The problem at this site is one of mixed chemistry. The target offers greasy patches, built from proline, leucine and alanine, right beside charged arginine and aspartate side chains, and the backbone along its loops and strand edge has polar groups that need hydrogen-bonding partners. A binder has to cover the first without stranding the second. The target is the gamma subunit of sarcosine oxidase from Sphingomonadales, possibly a single domain of it, and the binder is a 91-residue miniprotein. Every structure and every effect described here comes from computation; nothing has been tested at the bench.

Target sequence: MSDISPLQRIAPKAVLVQGKTVRLASLSGLGIAKLQVWPDNPDAWFARALGVVAPTALTEIESAPVSIAWMAPGEWLVIGPETDVERLRQRSADAAGAFGLMVDITHGRTVFELSGSGARNVLAAHSPLDFGDTAMPVGTACRSLLSDAGFFISRRPDRDGEPCFRLIVDQTMADYAARMLRATISGDIL
Starting binder: LAEFLRELEEADGATLLEGLDEFGEVLEEIRERFLKRGLISERFLSSAESSVDAFKEAADDDDDDDEYRRARSKLRRHFRFARFYVENYRD

Predicted starting complex, target first:
């Protein structure tokens, strides 16, 4: 029998740093799939395979139990509990046919959550993005750099009334990214 | 354009100084393409412009080892960020 509750598998967290105004955690149990859709108008494919309208540039939509984020022209990420992402991957293979492909990339990525009133300042120390609410409201997602590491960042619904960001980095850069963020949080005890 | 920025990341001395006018033009292109989309902040653009100025000043300084190295390092970071956006966001 499972030795953890089903609810803990949805978004287990390991807090890596707890500052006064900001928290960095790693998330486990998430599946991540990269979706490529070849037609210039992806909406028919998305409707047939996923039952949604394709997220437009720089947006992430919620389609419980997963979220779907635009990543690049013709490319999206599907993120959610591992079993749900795999189920969608299998269903989309049948429905999508020749014009789209969903590839499981879960094992090549690490997911962090950065939350709190100090989160934007921590991110701004390492990235050229504008993290303000006008430029990055909830439902924004994009690629950028976190110092020397590429990352994919999403502005998530607030946590405890404070800003919440999800960061996805290549597994080979995850230790570097965590150390950079930890150094900024610890150095300024926000 | 990405190759130009890559060459600037490795450049030093007079070669770097000669490239800074062209980098100013790249920054204006980046502003036009990315600022209103939120992909680049005003803070970043201001920092990049200040880094160019700081490097030019450090390059003229008589006793410039540490100041020069810090200024060059900060400038290289901006070249890398600029190159990332040129390579990853074509429109």
């Amino acid at each position: 029998m499972s030795d953890i509750s089903p609810l803990q598998r949805i978004a287990p967290k390991a807090v890596l740093v707890q500052g006064k105004t900001v928290r960095l955690a790693s998330l486990s149990g998430l599946g991540i799939a990269k979706l490529q859709v070849w037609p210039d108008n992806p909406d028919a494919w998305f409707a047939r395979a996923l039952g949604v309208v394709a997220p437009t540039a720089l947006t992430e939509i919620e389609s419980a139990p997963v979220s779907i984020a635009w990543m690049a022209p013709g490319e999206w990420l599907v993120i959610g509990p591992e079993t749900d992402v795999e189920r969608l991957r299998q269903r989309s293979a049948d429905a999508a046919g020749a014009f789209g492909l969903m590839v499981d990339i879960t094992h090549g990525r690490t997911v962090f959550e950065l939350s709190g009133s100090g989160a934007r300042n921590v991110l701004a120390a390492h990235s050229p993005l504008d993290f303000g609410d006008t430029a990055m409201p909830v439902g924004t997602a994009c690629r950028s750099l976190l110092s020397d590491a590429g990352f994919f960042i999403s502005r998530r619904p607030d946590r405890d009334g404070e800003p919440c960001f999800r960061l996805i980095v290549d597994q080979t850069m995850a230790d570097y990214a965590a150390r950079m963020l930890r150094a900024t949080i610890s150095g300024d005890i926000l | 354009l990405a190759e130009f920025l890559r060459e600037l990341e490795e450049a030093d001395g007079a070669t770097l100084l000669e490239g800074l006018d062209e980098f100013g033009e790249v920054l204006e292109e980046i502003r036009e393409r990315f600022l209103k989309r939120g992909l680049i902040s005003e803070r970043f653009l201001s920092s990049a412009e200040s880094s160019v100025d700081a490097f030019k000043e450090a390059a003229d300084d008589d006793d410039d080892d540490d100041e020069y190295r810090r200024a060059r390092s900060k400038l290289r970071r901006h070249f890398r960020f600029a190159r990332f956006y040129v390579e990853n966001y074509r429109d």

The binder meets the target through the loop at positions 38–41, the start of helix 3 (R43, F44), one face of helix 4 (positions 77–88) and Y89 just beyond it. In each round, mutations are made to the incumbent, the best design so far, and the result is compared with it. The starting binder is the first incumbent.

Problem: Classify the predicted effect of G38Y+S41N+R43I on interface affinity: enhancing, neutral or detrimental? The first two positions are in the loop, the third in helix 3.

Solution: Detrimental, by a large predicted margin, so the incumbent stays. In the incumbent, G38 and the target's D130 share a backbone-to-backbone hydrogen bond. S41 bonds to P128 through both backbone and side chain and also rests against D130, while the R43 side chain hydrogen-bonds to the backbone of A124. The variant cannot be placed with confidence, so no replacement contacts can be read. One likely factor is that isoleucine, unlike arginine, has no side-chain group able to hydrogen-bond.

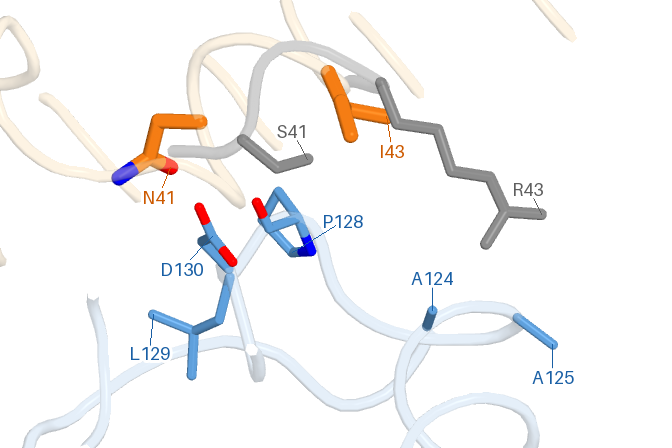
Binder mutations R43I and S41N, laid onto the earlier design's pose, with old side chains gray, new ones orange and target residues blue, among them A124, P128 and D130. Throughout, dashed lines are the polar contacts of just the one model drawn; the description keeps to bonds found in a majority of the models.

Problem: Explain what R43L+F44Y+F81L is predicted to do to the binding of the binder. Two changes are in helix 3 and one is in helix 4.

Solution: It strongly impairs predicted binding, and the incumbent is kept. R43 holds the backbone of A124, F44 lies against P128, and F81 covers P128 and L145. None of these contacts can be confirmed in the variant, whose docking is uncertain. Leucine at 43 cannot make arginine's hydrogen bond, which probably contributes, but the three mutations are not separated.

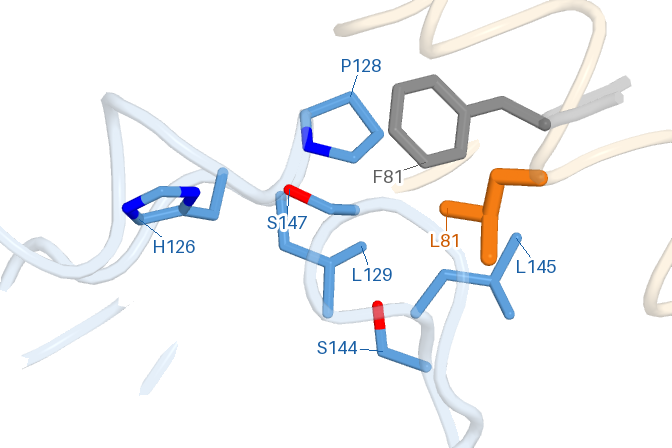
Binder mutation F81L beside target residues including P128, L145 and S147.

Problem: Say whether L39F+F44Y is predicted to hurt or help the binder's binding to the target. Position 39 is in the loop, 44 in helix 3.

Solution: Hurts, and badly, according to the model; the incumbent is unchanged. L39 nestles against the target's L58 and C142, and F44 against P128. Both replacements look modest, yet the model loses its confident placement of the binder. Phenylalanine is bulkier than leucine and may not fit at 39, though F44Y could equally be responsible.

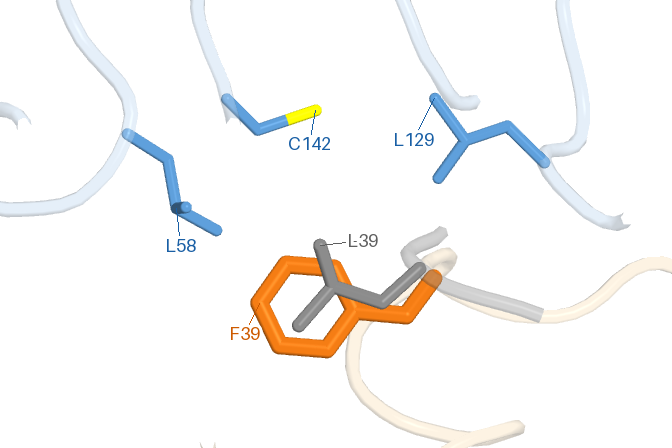
Binder mutation L39F near the target's L58, L129 and C142.

Problem: If you tried E32A+I40V+F44W in the binder, what outcome for predicted binding would you anticipate? The positions are in helix 2, the loop and helix 3.

Solution: An improvement, a plain one by prediction, and the triple variant becomes the new incumbent. E32 has no lasting contact with the target, and neither does A32. I40 sits on P128, whereas V40 only grazes P128, L129 and D130. W44 covers P128, just as F44 did. These contacts do not explain the gain, and the round cannot say which mutation supplies it.

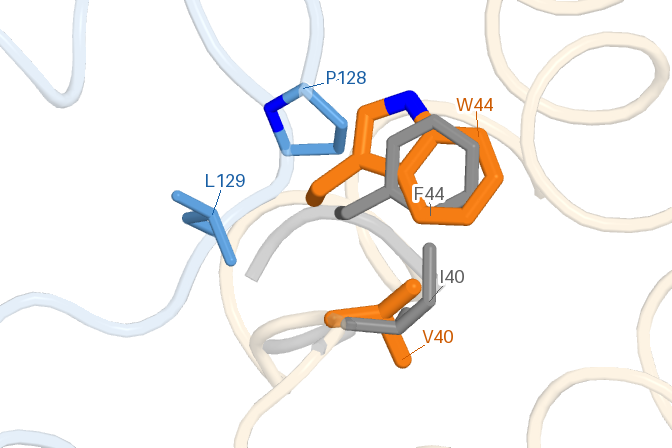
Binder mutations I40V and F44W beside the target's P128 and L129.

Problem: I would be grateful to learn whether the V40K+S41K+N88W variant is expected to keep, gain or lose binding to the target. Two mutations are in the loop and one is near the end of helix 4.

Solution: Likely to lose binding, and heavily, so the incumbent remains. V40 contributes only light contact, but S41 is bonded to P128, and N88 hydrogen-bonds to R143 and lies against it. The variant yields no trustworthy docked arrangement. A plausible reason is that tryptophan lacks the amide group asparagine has for polar contact with R143; the lysines may matter too.

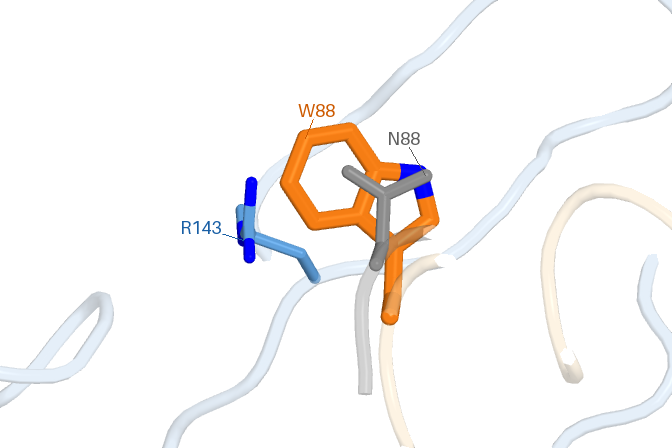
Binder mutation N88W, laid onto the earlier design's pose, beside the target's R143.

Problem: Classify the predicted effect of F84M+Y85F+N88Y, all in helix 4, on interface affinity: enhancing, neutral or detrimental?

Solution: Detrimental, with a large predicted drop; the incumbent holds. Here the new contacts can be read. M84 keeps S144 and L145 but loses R143. F85 still covers P128 and reaches L129, but the hydrogen bond from Y85 to S144 is gone. Y88 rests on R143 and S144 without N88's hydrogen bonds to R143. The binder therefore keeps much of its greasy contact while losing polar bonds, which may be the cause.

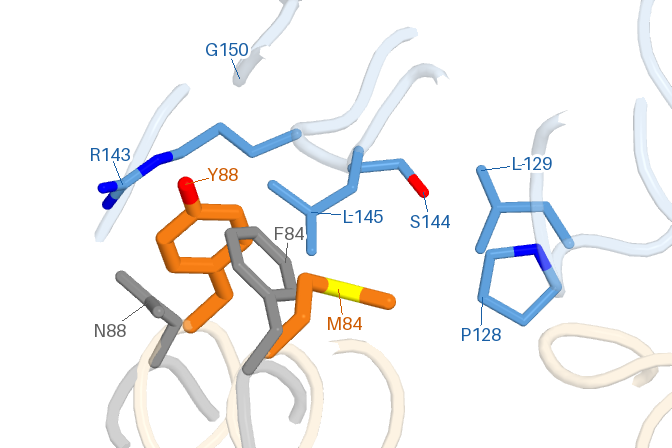
Binder mutations F84M and N88Y among target residues including R143, S144 and L145.

Problem: Explain what R43K+Y89R, in helix 3 and the loop after helix 4, is predicted to do to the binding of the binder.

Solution: It impairs predicted binding severely, and the incumbent is retained. R43 lies against A124 in this incumbent, while K43 finds no lasting partner. Y89 rests on R143 and hydrogen-bonds to its backbone, but R89 merely brushes L58 and R143. The bond between Y85 and S144 also disappears. Placing a positive arginine beside the target's own R143 probably invites repulsion.

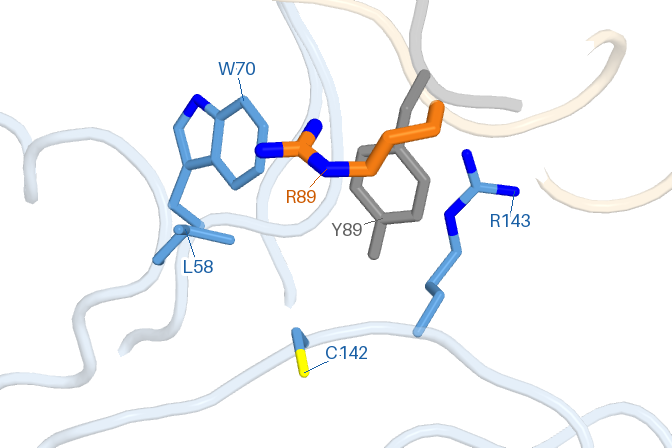
Binder mutation Y89R near the target's L58, W70, C142 and R143.

Problem: Say whether L39Q+F84L, one change in the loop and one in helix 4, is predicted to hurt or help the binder's binding to the target.

Solution: Hurts, with a large predicted loss; the incumbent stays in place. L39 touches L58 and C142, and F84 spans R143, S144 and L145. The model cannot settle on a pose for the variant. Glutamine's polar amide is presumably a poor match for the greasy side chain of L58, but F84L changes a second contact at the same time.

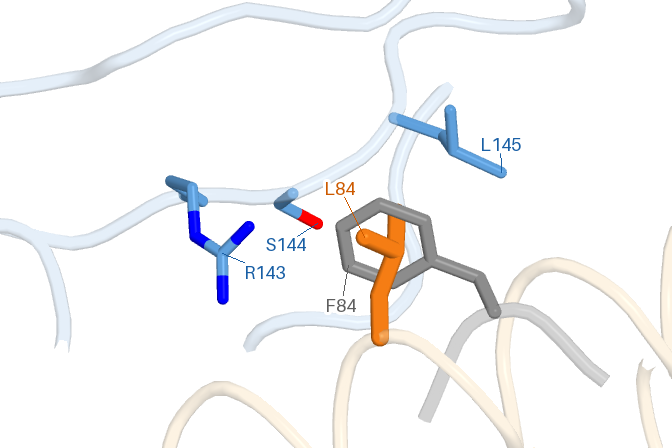
Binder mutation F84L beside the target's R143, S144 and L145.

Problem: If you tried V40Y+F81L+Y89M in the binder, what outcome for predicted binding would you anticipate? The changes fall in the loop, in helix 4 and just after it.

Solution: A decline, and a steep one in the prediction, leaving the incumbent as it was. F81 covers P128, L145 and S147, and Y89 both rests on R143 and bonds to its backbone. The variant's interface cannot be modelled reliably. Methionine has no hydroxyl to replace tyrosine's hydrogen bond, a likely but unisolated contribution.

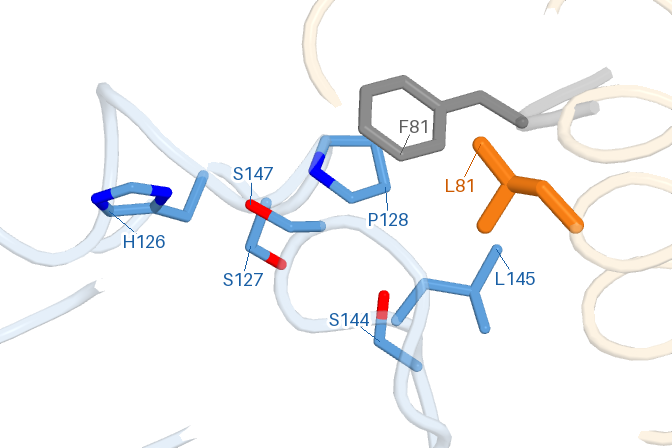
Binder mutation F81L among target residues including P128, L145 and S147.

Problem: I would be grateful to learn whether the S41I+F81N+F84T variant is expected to keep, gain or lose binding to the target. The first mutation is in the loop, the others in helix 4.

Solution: Likely to lose binding, by a wide margin, and the incumbent continues. S41 is hydrogen-bonded to P128, while F81 and F84 together cover a stretch from P128 to S147. With all three replaced, no dependable pose emerges. Isoleucine cannot make serine's side-chain hydrogen bond, which may be part of the trouble, alongside two lost aromatic rings.

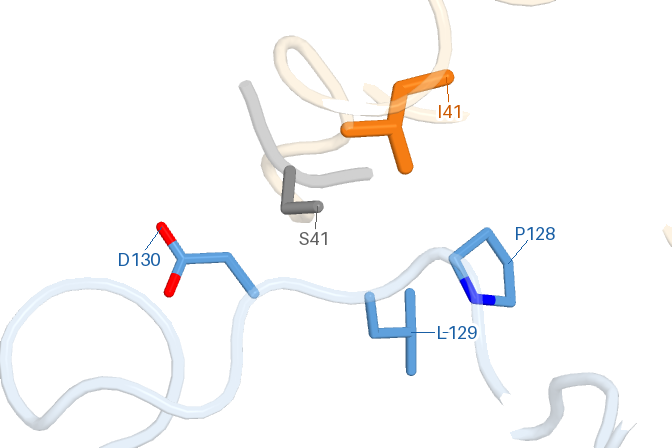
Binder mutation S41I beside the target's P128, L129 and D130.

Problem: Classify the predicted effect of L39A+F84Y+Y89L on interface affinity: enhancing, neutral or detrimental? The positions are in the loop, in helix 4 and just after it.

Solution: Detrimental, again by a large predicted amount; the incumbent is not replaced. L39 fills in against L58 and C142, F84 against R143 to L145, and Y89 is bonded to the backbone of R143. The variant's placement is too uncertain to show what takes over. Alanine probably offers too little greasy surface at 39, but the other two mutations could weigh as much.

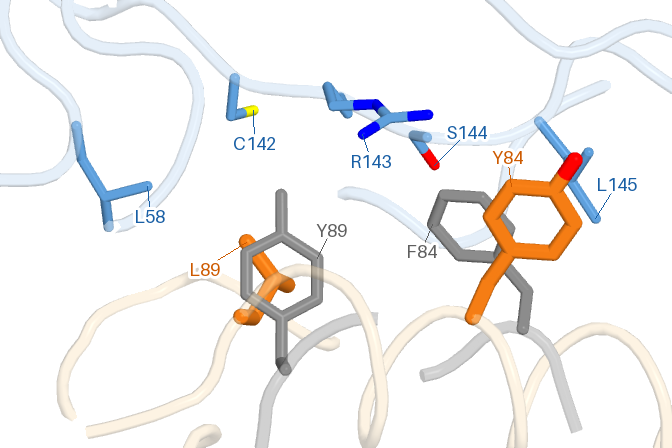
Binder mutations F84Y and Y89L near target residues including L58, R143 and L145.

Problem: Explain what G38V+R43L+Y85S, in the loop, helix 3 and helix 4, is predicted to do to the binding of the binder.

Solution: It greatly impairs predicted binding, and the incumbent survives. The whole binder shifts on the target. V38 brushes R143 instead of sharing G38's backbone bond with D130, L43 moves from A124 to A135, and S85 touches nothing steadily. L39 loses L58 and C142, and the side chain of S41 loses its bond to P128. Valine's bulk where glycine had no side chain may help push the loop away.

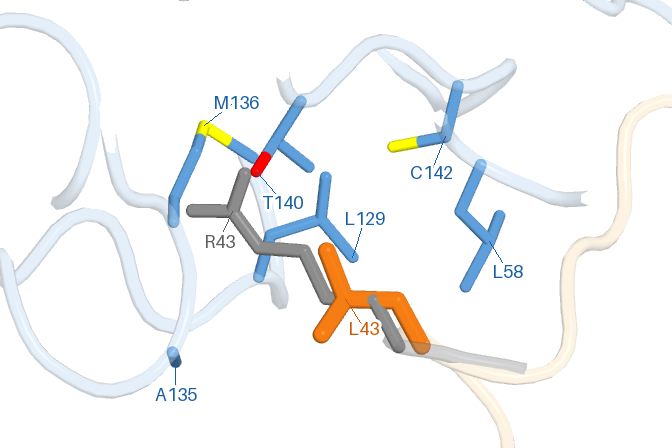
Binder mutation R43L, with the old binder laid onto the new pose, near target residues including L58, A135 and C142.

Problem: Say whether S41D+F84L, in the loop and helix 4, is predicted to hurt or help the binder's binding to the target.

Solution: Hurts, and the predicted loss is large; the incumbent is kept. S41 is bonded to P128 and sits against D130, and F84 lies on R143, S144 and L145. No pose of the variant can be trusted. Aspartate at 41 would bring a negative charge close to the target's negative D130, a likely source of repulsion, though F84L is not ruled out.

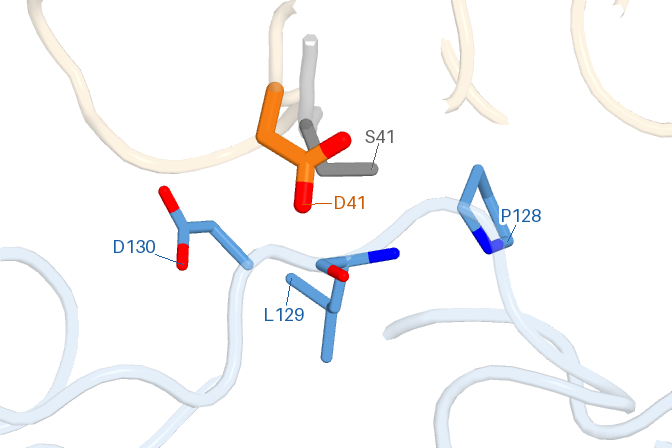
Binder mutation S41D, laid onto the earlier design's pose, beside the target's P128, L129 and D130.

Problem: If you tried V40F+W44S+A59S in the binder, what outcome for predicted binding would you anticipate? Position 40 is in the loop, the others in helix 3.

Solution: Essentially no change in the prediction, so the incumbent is not replaced. F40 now sits firmly on P128, where V40 only grazed it, and S44 still touches P128. Position 59 has no lasting contact before or after. R77 gains a hydrogen bond to the backbone of A125, while F81 loses S147. The greasy ring at 40 may make up for the one removed at 44.

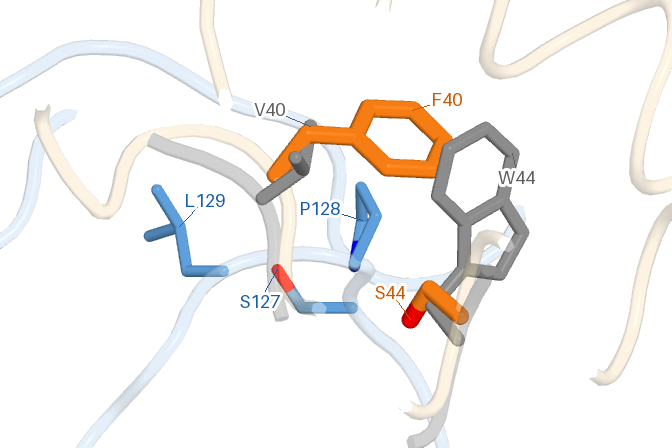
Binder mutations W44S and V40F beside the target's S127, P128 and L129.

Problem: I would be grateful to learn whether the F81Q+Y85T variant, changed twice in helix 4, is expected to keep, gain or lose binding to the target.

Solution: Likely to gain binding, a plain predicted improvement, and this variant becomes the incumbent. Q81 still covers P128 and L145, and its side chain adds hydrogen bonds to the backbone of H126 and S147. T85 only skims P128 and gives up Y85's bond to S144. Elsewhere, Y89 gains L58 and W70, L39 loses C142, and N88 no longer rests on R143. Glutamine's ability to hydrogen-bond, which phenylalanine's side chain lacks, may drive the gain, but Y85T is not tested separately.

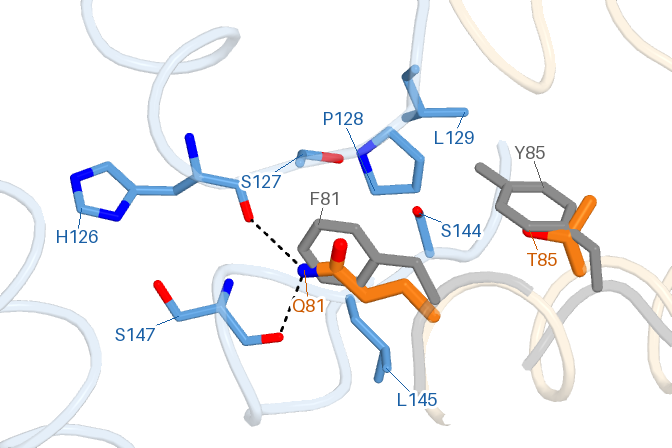
Binder mutations F81Q and Y85T among target residues including H126, P128, L145 and S147.

Problem: Classify the predicted effect of D61N+K74R+R77M on interface affinity: enhancing, neutral or detrimental? Position 61 is in a loop, the others in helix 4.

Solution: Neutral, by prediction, and the incumbent stands. Positions 61 and 74 have no steady contact with the target before or after. R77 forms a salt bridge with D148 and rests on S147, whereas uncharged M77 keeps only S147. The binder's R80 also pairs with D148, which may cushion the loss.

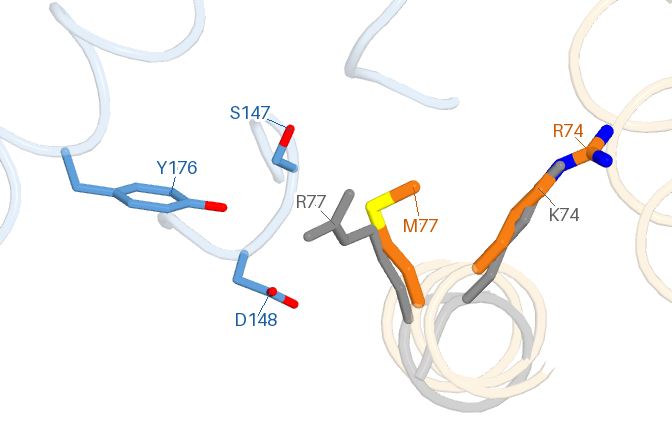
Binder mutations R77M and K74R near the target's S147, D148 and Y176.

The best design overall is therefore the F81Q+Y85T variant, which also carries E32A, I40V and F44W. It is predicted to be far better than the starting binder, with a confidently modelled interface.

Final binder: LAEFLRELEEADGATLLEGLDEFGEVLEEIRARFLKRGLVSERWLSSAESSVDAFKEAADDDDDDDEYRRARSKLRRHFRQARFTVENYRD

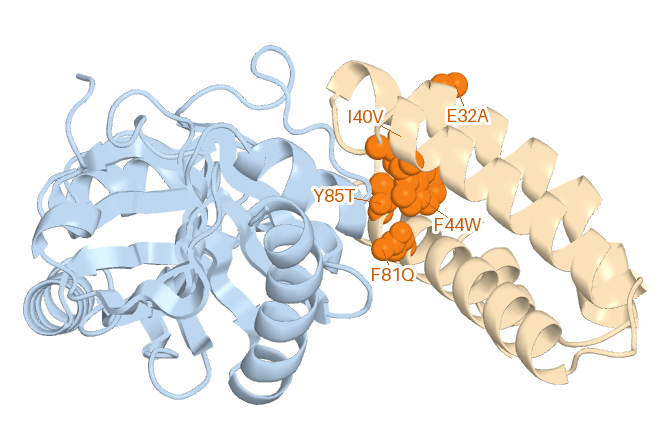
The whole final complex, with the target pale blue, the binder pale orange and the side chains that differ from the start shown as orange spheres.

What, then, does this target want from a binder? The predictions favor a compact, polar loop: glycine at 38, serine at 41 to bond with P128, and leucine at 39 against L58. Every design that replaces one of these is predicted to be far worse, though always with other mutations present. Arginine at 43 and asparagine at 88 follow the same pattern, as do the aromatic rings of F84 and Y89 along the strand around R143. At 81, a side chain that both covers P128 and hydrogen-bonds to nearby backbone looks best: glutamine appears in an improved design, leucine and asparagine only in poor ones. Positions 40 and 44 seem more tolerant, provided P128 stays covered, and R77 appears replaceable while R80 remains. At 85, threonine is accepted alongside Q81, while phenylalanine and serine appear only in failed combinations. The mutations to avoid are bulk at 38, charge at 41, a positive charge at 89 beside R143, and polar or undersized residues at 39. Since mutations came in groups, each of these lessons is a lead to test singly.